# Mutations in a minibinder against ribosomal protein bS16

Target, small ribosomal subunit protein bS16 from Chloroflexota: MLKIRLRRVGKKKNPSYRIVVAESSSPRDGAFIDWIGNYDPMVDPPSITVDQDKVAHWISNGAQPTDSVKQLLNSLETNGNAVESAE

Starting binder, 70 residues: QEQELKERIAALKKELVIAERRLMRLVRRADEEGESDEIRDMIEAAAVRVAIYQLMYYATKKKLAAVQHQ

The predicted pose of the binder on its target:
Amino acid sequence: MLKIRLRRVGKKKNPSYRIVVAESSSPRDGAFIDWIGNYDPMVDPPSITVDQDKVAHWISNGAQPTDSVKQLLNSLETNGNAVESAE
Amino acid sequence: QEQELKERIAALKKELVIAERRLMRLVRRADEEGESDEIRDMIEAAAVRVAIYQLMYYATKKKLAAVQHQ
Repeated sequence: MLKIRLRRVGKKKNPSYRIVVAESSSPRDGAFIDWIGNYDPMVDPPSITVDQDKVAHWISNGAQPTDSVKQLLNSLETNGNAVESAE
Repeated sequence: QEQELKERIAALKKELVIAERRLMRLVRRADEEGESDEIRDMIEAAAVRVAIYQLMYYATKKKLAAVQHQ
């Protein structure tokens, strides 16, 4: 079963996250199938990037977001990515 | 209204500070005690909660700026 979840990356004292597609049986710090976004809460403004085309692609192929990822995706849809720095 | 947006920003900032403190407490606990699967799940939920409040906070600040420039 494919899942879309956050994977913690970076150093232990400085949390940063990737949004990835991975098998539910895969180790949380192991291999992932695709890299679809990033979230760095420690910068101001925070960095949040999500490839919406990849999100749609993997969901249409049966990938299941975790409850937390569902909440994040809903918030991005409602509020837009208000912290996007690539303007 | 401008005042309503200012009050919302203040409320969102309070929630954001709380969420950030919880995330950092969990990260410190994981760094000191090691990461169980339960702690990793708690951190994911806490990190997303911070992200959601960050999105709401900055979106509301954008609305306030637009109102102030009308």

The target site combined a strand surface (Leu6, Arg8, Tyr17, Tyr39, Ile48), a helical face from Ser68 to Asn79, and loops carrying prolines and charged residues. The binder's second helix lay along it, while the first reached the target's Lys12 and Pro15. Every structure and binding outcome here was computed, and none was measured in an assay. Each step mutated the incumbent, the best design up to that point.

## Step 1: A47I and L55Y

The thing to know about A47I with L55Y is that the pair weakened the predicted interaction. The binder's Ala47 had touched target Tyr17, and isoleucine added Leu6 and Tyr39. Leu55 had nestled among target Ile48, Ser75, Leu76 and Asn81, whereas tyrosine met Asn79 and hydrogen-bonded to the Gly80 backbone. Losing that partly hydrophobic seat may have outweighed the gains.

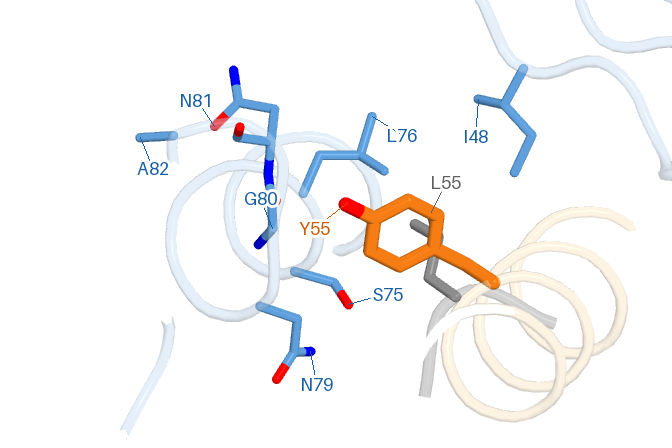
L55Y near target Ile48, Leu76, Asn79 and Gly80, with the old side chain gray, the new one orange and target residues blue. In every panel, a dashed line is a polar contact in that particular model; the text goes by what most predictions agree on, which may be fewer bonds.

## Step 2: Q54I and L55S

Predicted binding was diminished by Q54I with L55S. At binder position 54, isoleucine kept glutamine's contact with target Pro46 but could not replace its hydrogen bond to Tyr39. Ser55 hydrogen-bonded to target Ser75 but was too short to reach Ile48 and Leu76 as leucine had. Either loss could have mattered.

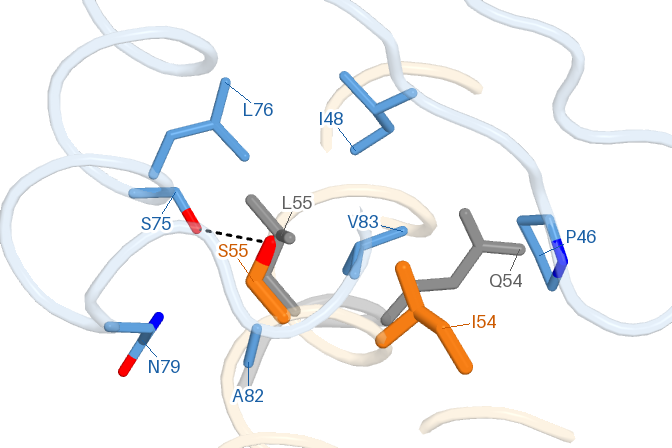
L55S and Q54I near target Pro46, Ile48, Ser75 and Leu76.

## Step 3: E44I and V50R

In this model, E44I with V50R appeared to leave the binder worse at binding. Its Glu44 had lain against target Leu6 and Ser68 and hydrogen-bonded to Thr66. Isoleucine touched Leu6 and Tyr17, with no polar group for the nearby hydroxyls. Arg50 reached target Pro41, where valine had only grazed Tyr39, but this evidently did not compensate.

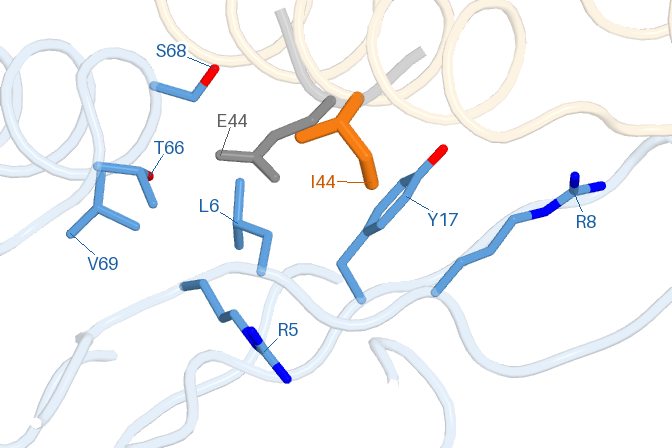
E44I near target Leu6, Tyr17, Thr66 and Ser68.

## Step 4: I52T and M56E

Together, I52T and M56E strengthened the predicted interaction, and this design became the incumbent. The binder's Ile52 had rested on target Gln71 and Ser75, while threonine touched only Ser75. Glu56, like methionine, just brushed target Asn79. Polar side chains may have suited this polar stretch of helix, though the contacts offered no clear explanation. Elsewhere, binder Asp31 switched its salt bridge from target Arg8 to Lys13.

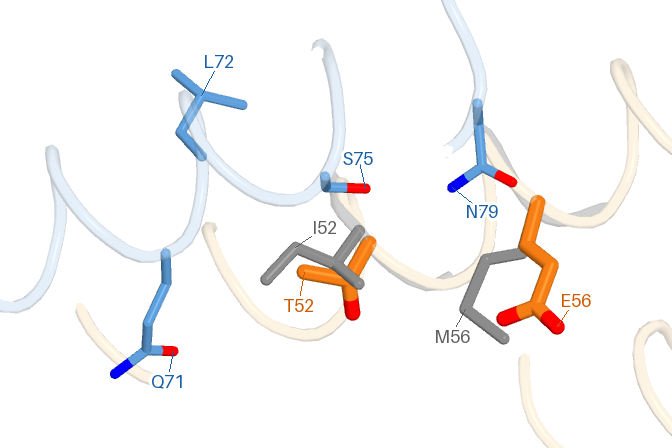
I52T and M56E near target Gln71, Ser75 and Asn79.

## Step 5: Y53F and A65S

Modelled binding was essentially unaffected by Y53F with A65S, and the incumbent stayed. One mutation removed a hydroxyl and the other added one, but neither binder position held a steady target contact before or after, which probably explained the indifference.

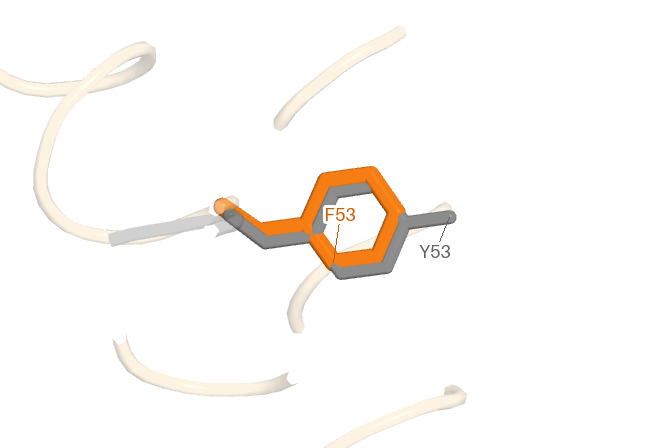
Y53F, with no target residue close enough to be drawn.

## Step 6: E20K and V27E

In the model, E20K with V27E left the binder about as good at binding as the incumbent, which was retained. Binder Val27 had touched target Lys13 and Pro15. Glutamate kept Pro15, formed a salt bridge with Arg8 and hydrogen-bonded to Tyr17. Lys20 skimmed target Pro41, where glutamate had made no steady contact. Other contacts were lost, including binder Leu23 against target Pro15, so gains and losses may have cancelled.

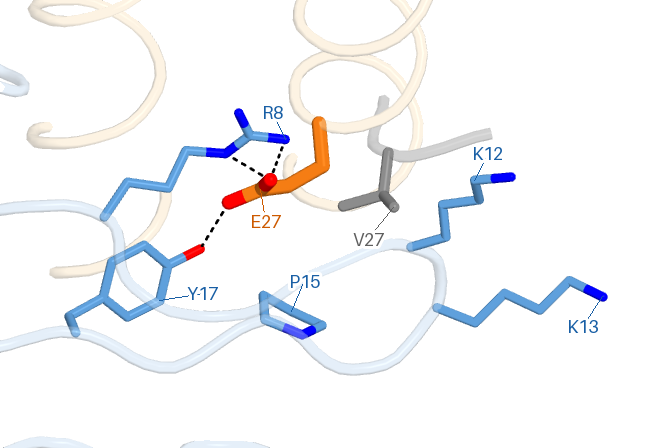
V27E near target Arg8, Lys13, Pro15 and Tyr17.

## Step 7: Y58E and K62A

The pairing of Y58E and K62A weakened the predicted interaction. Binder Tyr58 had spread over target Pro45, Pro46, Ala82 and Val83 and hydrogen-bonded to Asp44. Glutamate, a poor match for a nonpolar patch beside an acid, scarcely reached Ala82. Ala62 lost lysine's hydrogen bonds to target Ser85 and the Ala82 backbone, so both mutations stripped contacts from this end of the site.

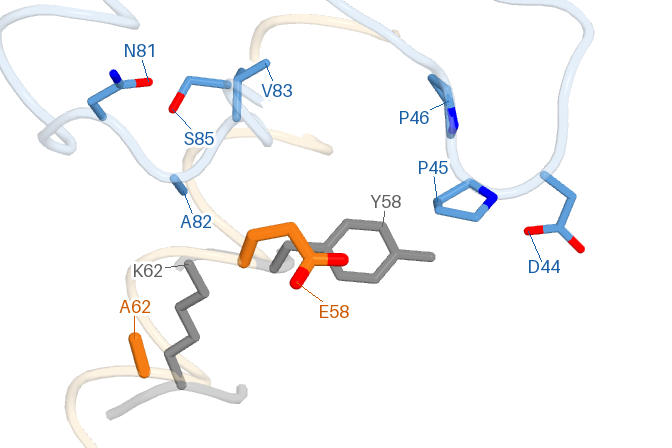
Y58E and K62A near target Asp44, Pro45, Pro46, Ala82 and Ser85.

## Step 8: D31Q and V50Y

Predicted binding was enhanced by D31Q with V50Y, and both joined I52T and M56E in a new incumbent. Binder Gln31 stayed against target Lys13 without aspartate's salt bridge. Tyr50 settled on target Pro41, which valine had hardly reached. Aromatic rings pack well against proline, making this a plausible source of the gain, although neither mutation was tested alone.

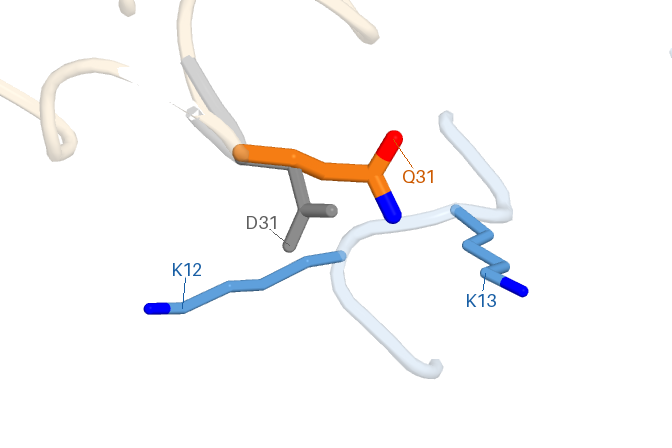
D31Q near target Lys12 and Lys13.

## Step 9: A47G and L55F

In this model, A47G with L55F appeared to leave the binder far worse at binding. Its Gly47 kept a backbone hydrogen bond to target Tyr39 but lost alanine's contact with Tyr17. Phe55 retained target Ile48 while trading Ser75 and Leu76 for Pro46, Asn79 and Val83. Binder Ala51 and Gln54 both lost their hydrogen bonds to Tyr39, suggesting that the bulkier ring or the more flexible glycine had disturbed the helix.

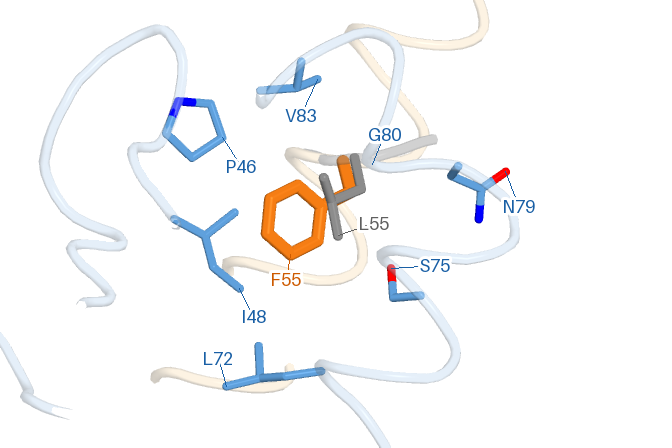
L55F near target Pro46, Ile48, Ser75, Asn79 and Val83.

## Step 10: V27Y and V48Q

The thing to know about V27Y with V48Q is that predicted binding fell sharply. Binder Val27 had touched target Lys13 and Pro15, and Val48 had touched Ser68 and Gln71. The variant could not be placed reliably, so its new contacts were unknown. Crowding by either larger side chain was only a possibility.

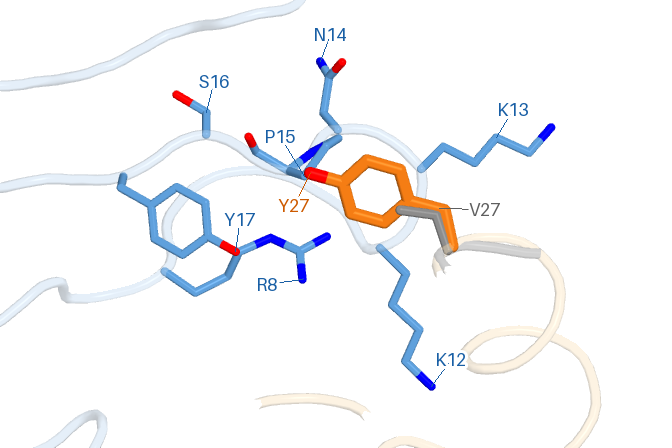
V27Y laid onto the earlier design's pose, near target Arg8, Lys13, Pro15 and Tyr17.

## Step 11: Q54P and E56K

Computed binding was greatly diminished by Q54P with E56K. Binder Pro54 still touched target Pro46 but lacked glutamine's hydrogen bond to Tyr39, and Lys56 remained at the fringe of Asn79. Proline has no amide hydrogen for a helical hydrogen bond. A distorted helix would fit the accompanying losses of binder Leu55 against target Ile48 and binder Tyr58 against target Pro46.

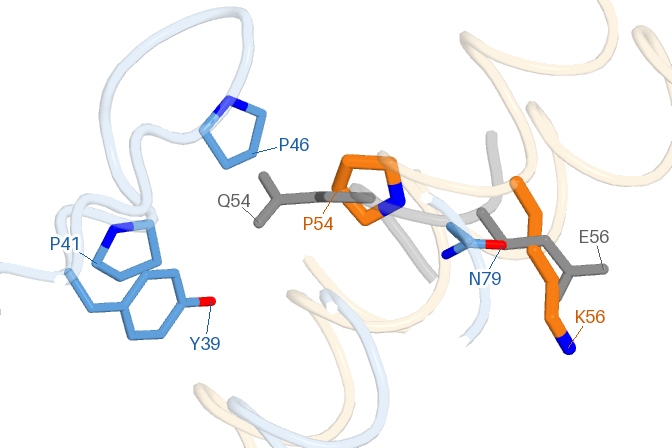
Q54P and E56K near target Tyr39, Pro46 and Asn79.

## Step 12: V48G and A59H

In the model, V48G with A59H left the binder much poorer at binding. Without valine's side chain, binder position 48 made only glancing contact with target Leu6, Ser68 and Gln71. His59 kept alanine's contact with target Asn79 and added a hydrogen bond to its backbone. That bond may have been poor compensation for lost packing and a glycine in mid-helix.

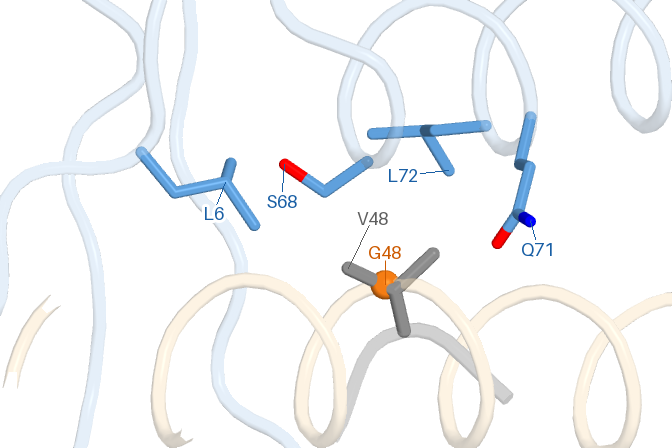
V48G near target Leu6, Ser68 and Gln71.

## Step 13: A47L and E56D

Combining A47L and E56D greatly weakened the predicted interaction. Binder Leu47 extended beyond target Tyr17 to Tyr39 and Pro41, but lost alanine's backbone hydrogen bond to Tyr39. Asp56 remained marginal to target Asn79. Leucine may have been too bulky for this close approach, and aspartate also favors helices less than glutamate does.

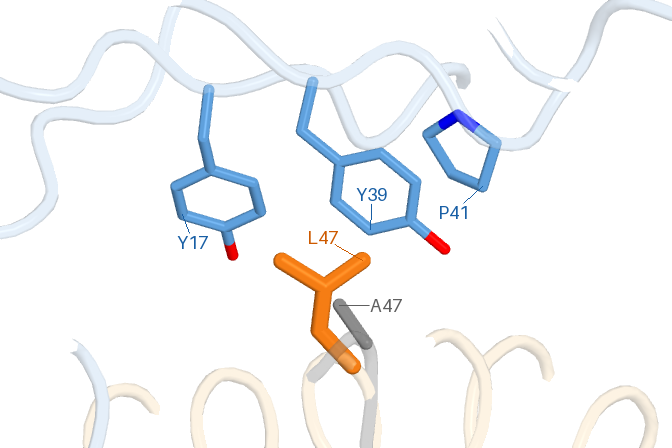
A47L near target Tyr17, Tyr39 and Pro41.

## Step 14: L23I and A59I

Predicted binding was much reduced by L23I with A59I. Binder Leu23 had rested on target Pro15, whereas isoleucine only brushed Pro15 and Met42. Ile59 added target Ala82 to alanine's contact with Asn79. Binder Met24 and Gln31 also lost their contacts, hinting at a shifted first helix, but these modest changes did not fully explain the size of the drop.

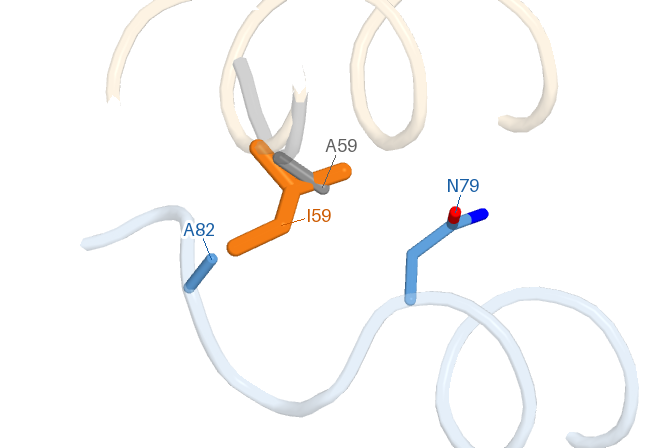
A59I near target Asn79 and Ala82.

## Step 15: A47P and V48I

In this model, A47P with V48I appeared to leave the binder far worse at binding. Its Pro47 touched target Tyr17 and Tyr39 but lost the backbone hydrogen bond to Tyr39. Isoleucine at binder position 48 met target Ser68 and Gln71 just as valine had. Helix strain from proline was the likelier cause, though it was not isolated.

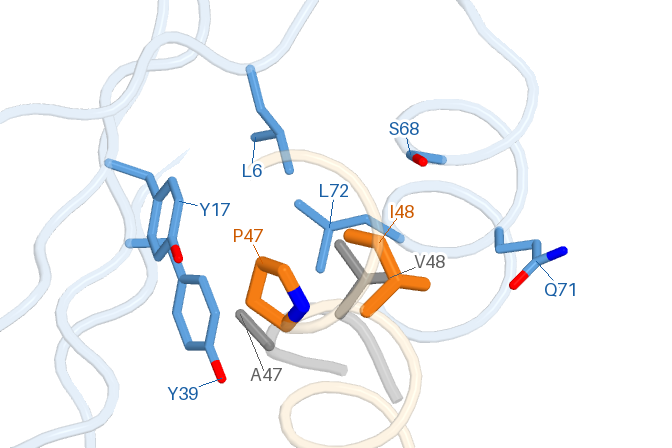
V48I and A47P near target Tyr17, Tyr39, Ser68 and Gln71.

## Step 16: R40D and Y58H

The thing to know about R40D with Y58H is that the pair greatly weakened the predicted interaction. Binder Asp40 still touched target Arg28 and removed a clash of like charges, but gave up arginine's salt bridge with Asp29. The smaller His58 kept target Pro45, Pro46 and Val83 while losing Ala82 and the Asp44 hydrogen bond. Those losses apparently outweighed the electrostatic relief.

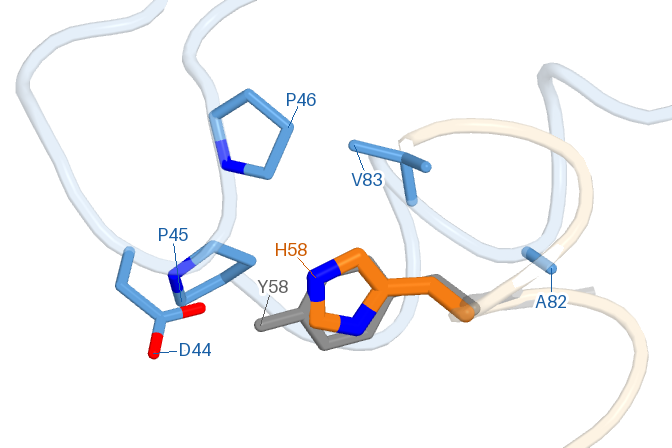
Y58H near target Asp44, Pro45, Pro46, Ala82 and Val83.

## The final design and what the target wants

The best design came from step 8 and carried D31Q, V50Y, I52T and M56E. It was predicted to bind far better than the starting design, with a confidently modelled interface.

Final binder: QEQELKERIAALKKELVIAERRLMRLVRRAQEEGESDEIRDMIEAAAVRYATYQLEYYATKKKLAAVQHQ

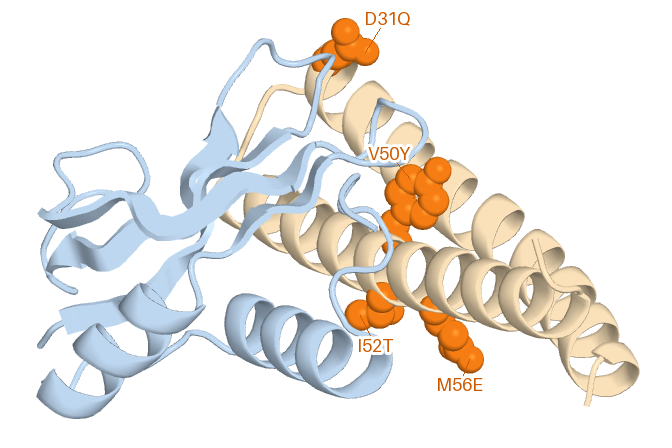
The final complex, with the target pale blue, the binder pale orange and side chains that differ from the start as orange spheres.

The predictions favored an intact second helix carrying the interface, although paired mutations left each individual preference an inference. On the binder, they favored small Ala47 and Ala51 beside target Tyr39, compact Val48 against Ser68 and Gln71, and Leu55 reaching Ile48 and Leu76. Binder Gln54 and Tyr58 combined packing with hydrogen bonds, to target Tyr39 and Asp44 respectively, and Glu44 did likewise at Ser68. Binder Arg40 paired with target Asp29, and Lys62 covered Ala82.

Around that core, the predictions favored a design with Tyr50 on target Pro41, polar residues at binder positions 52 and 56, and neutral Gln31 beside target Lys13. Binder positions 20, 27, 53 and 65 tolerated some change. The models argued against glycine or proline within the second helix, extra bulk at 47, aromatic or small polar replacements for Leu55, and trading away Tyr58. New hydrogen bonds did not rescue predicted binding where established packing had been lost.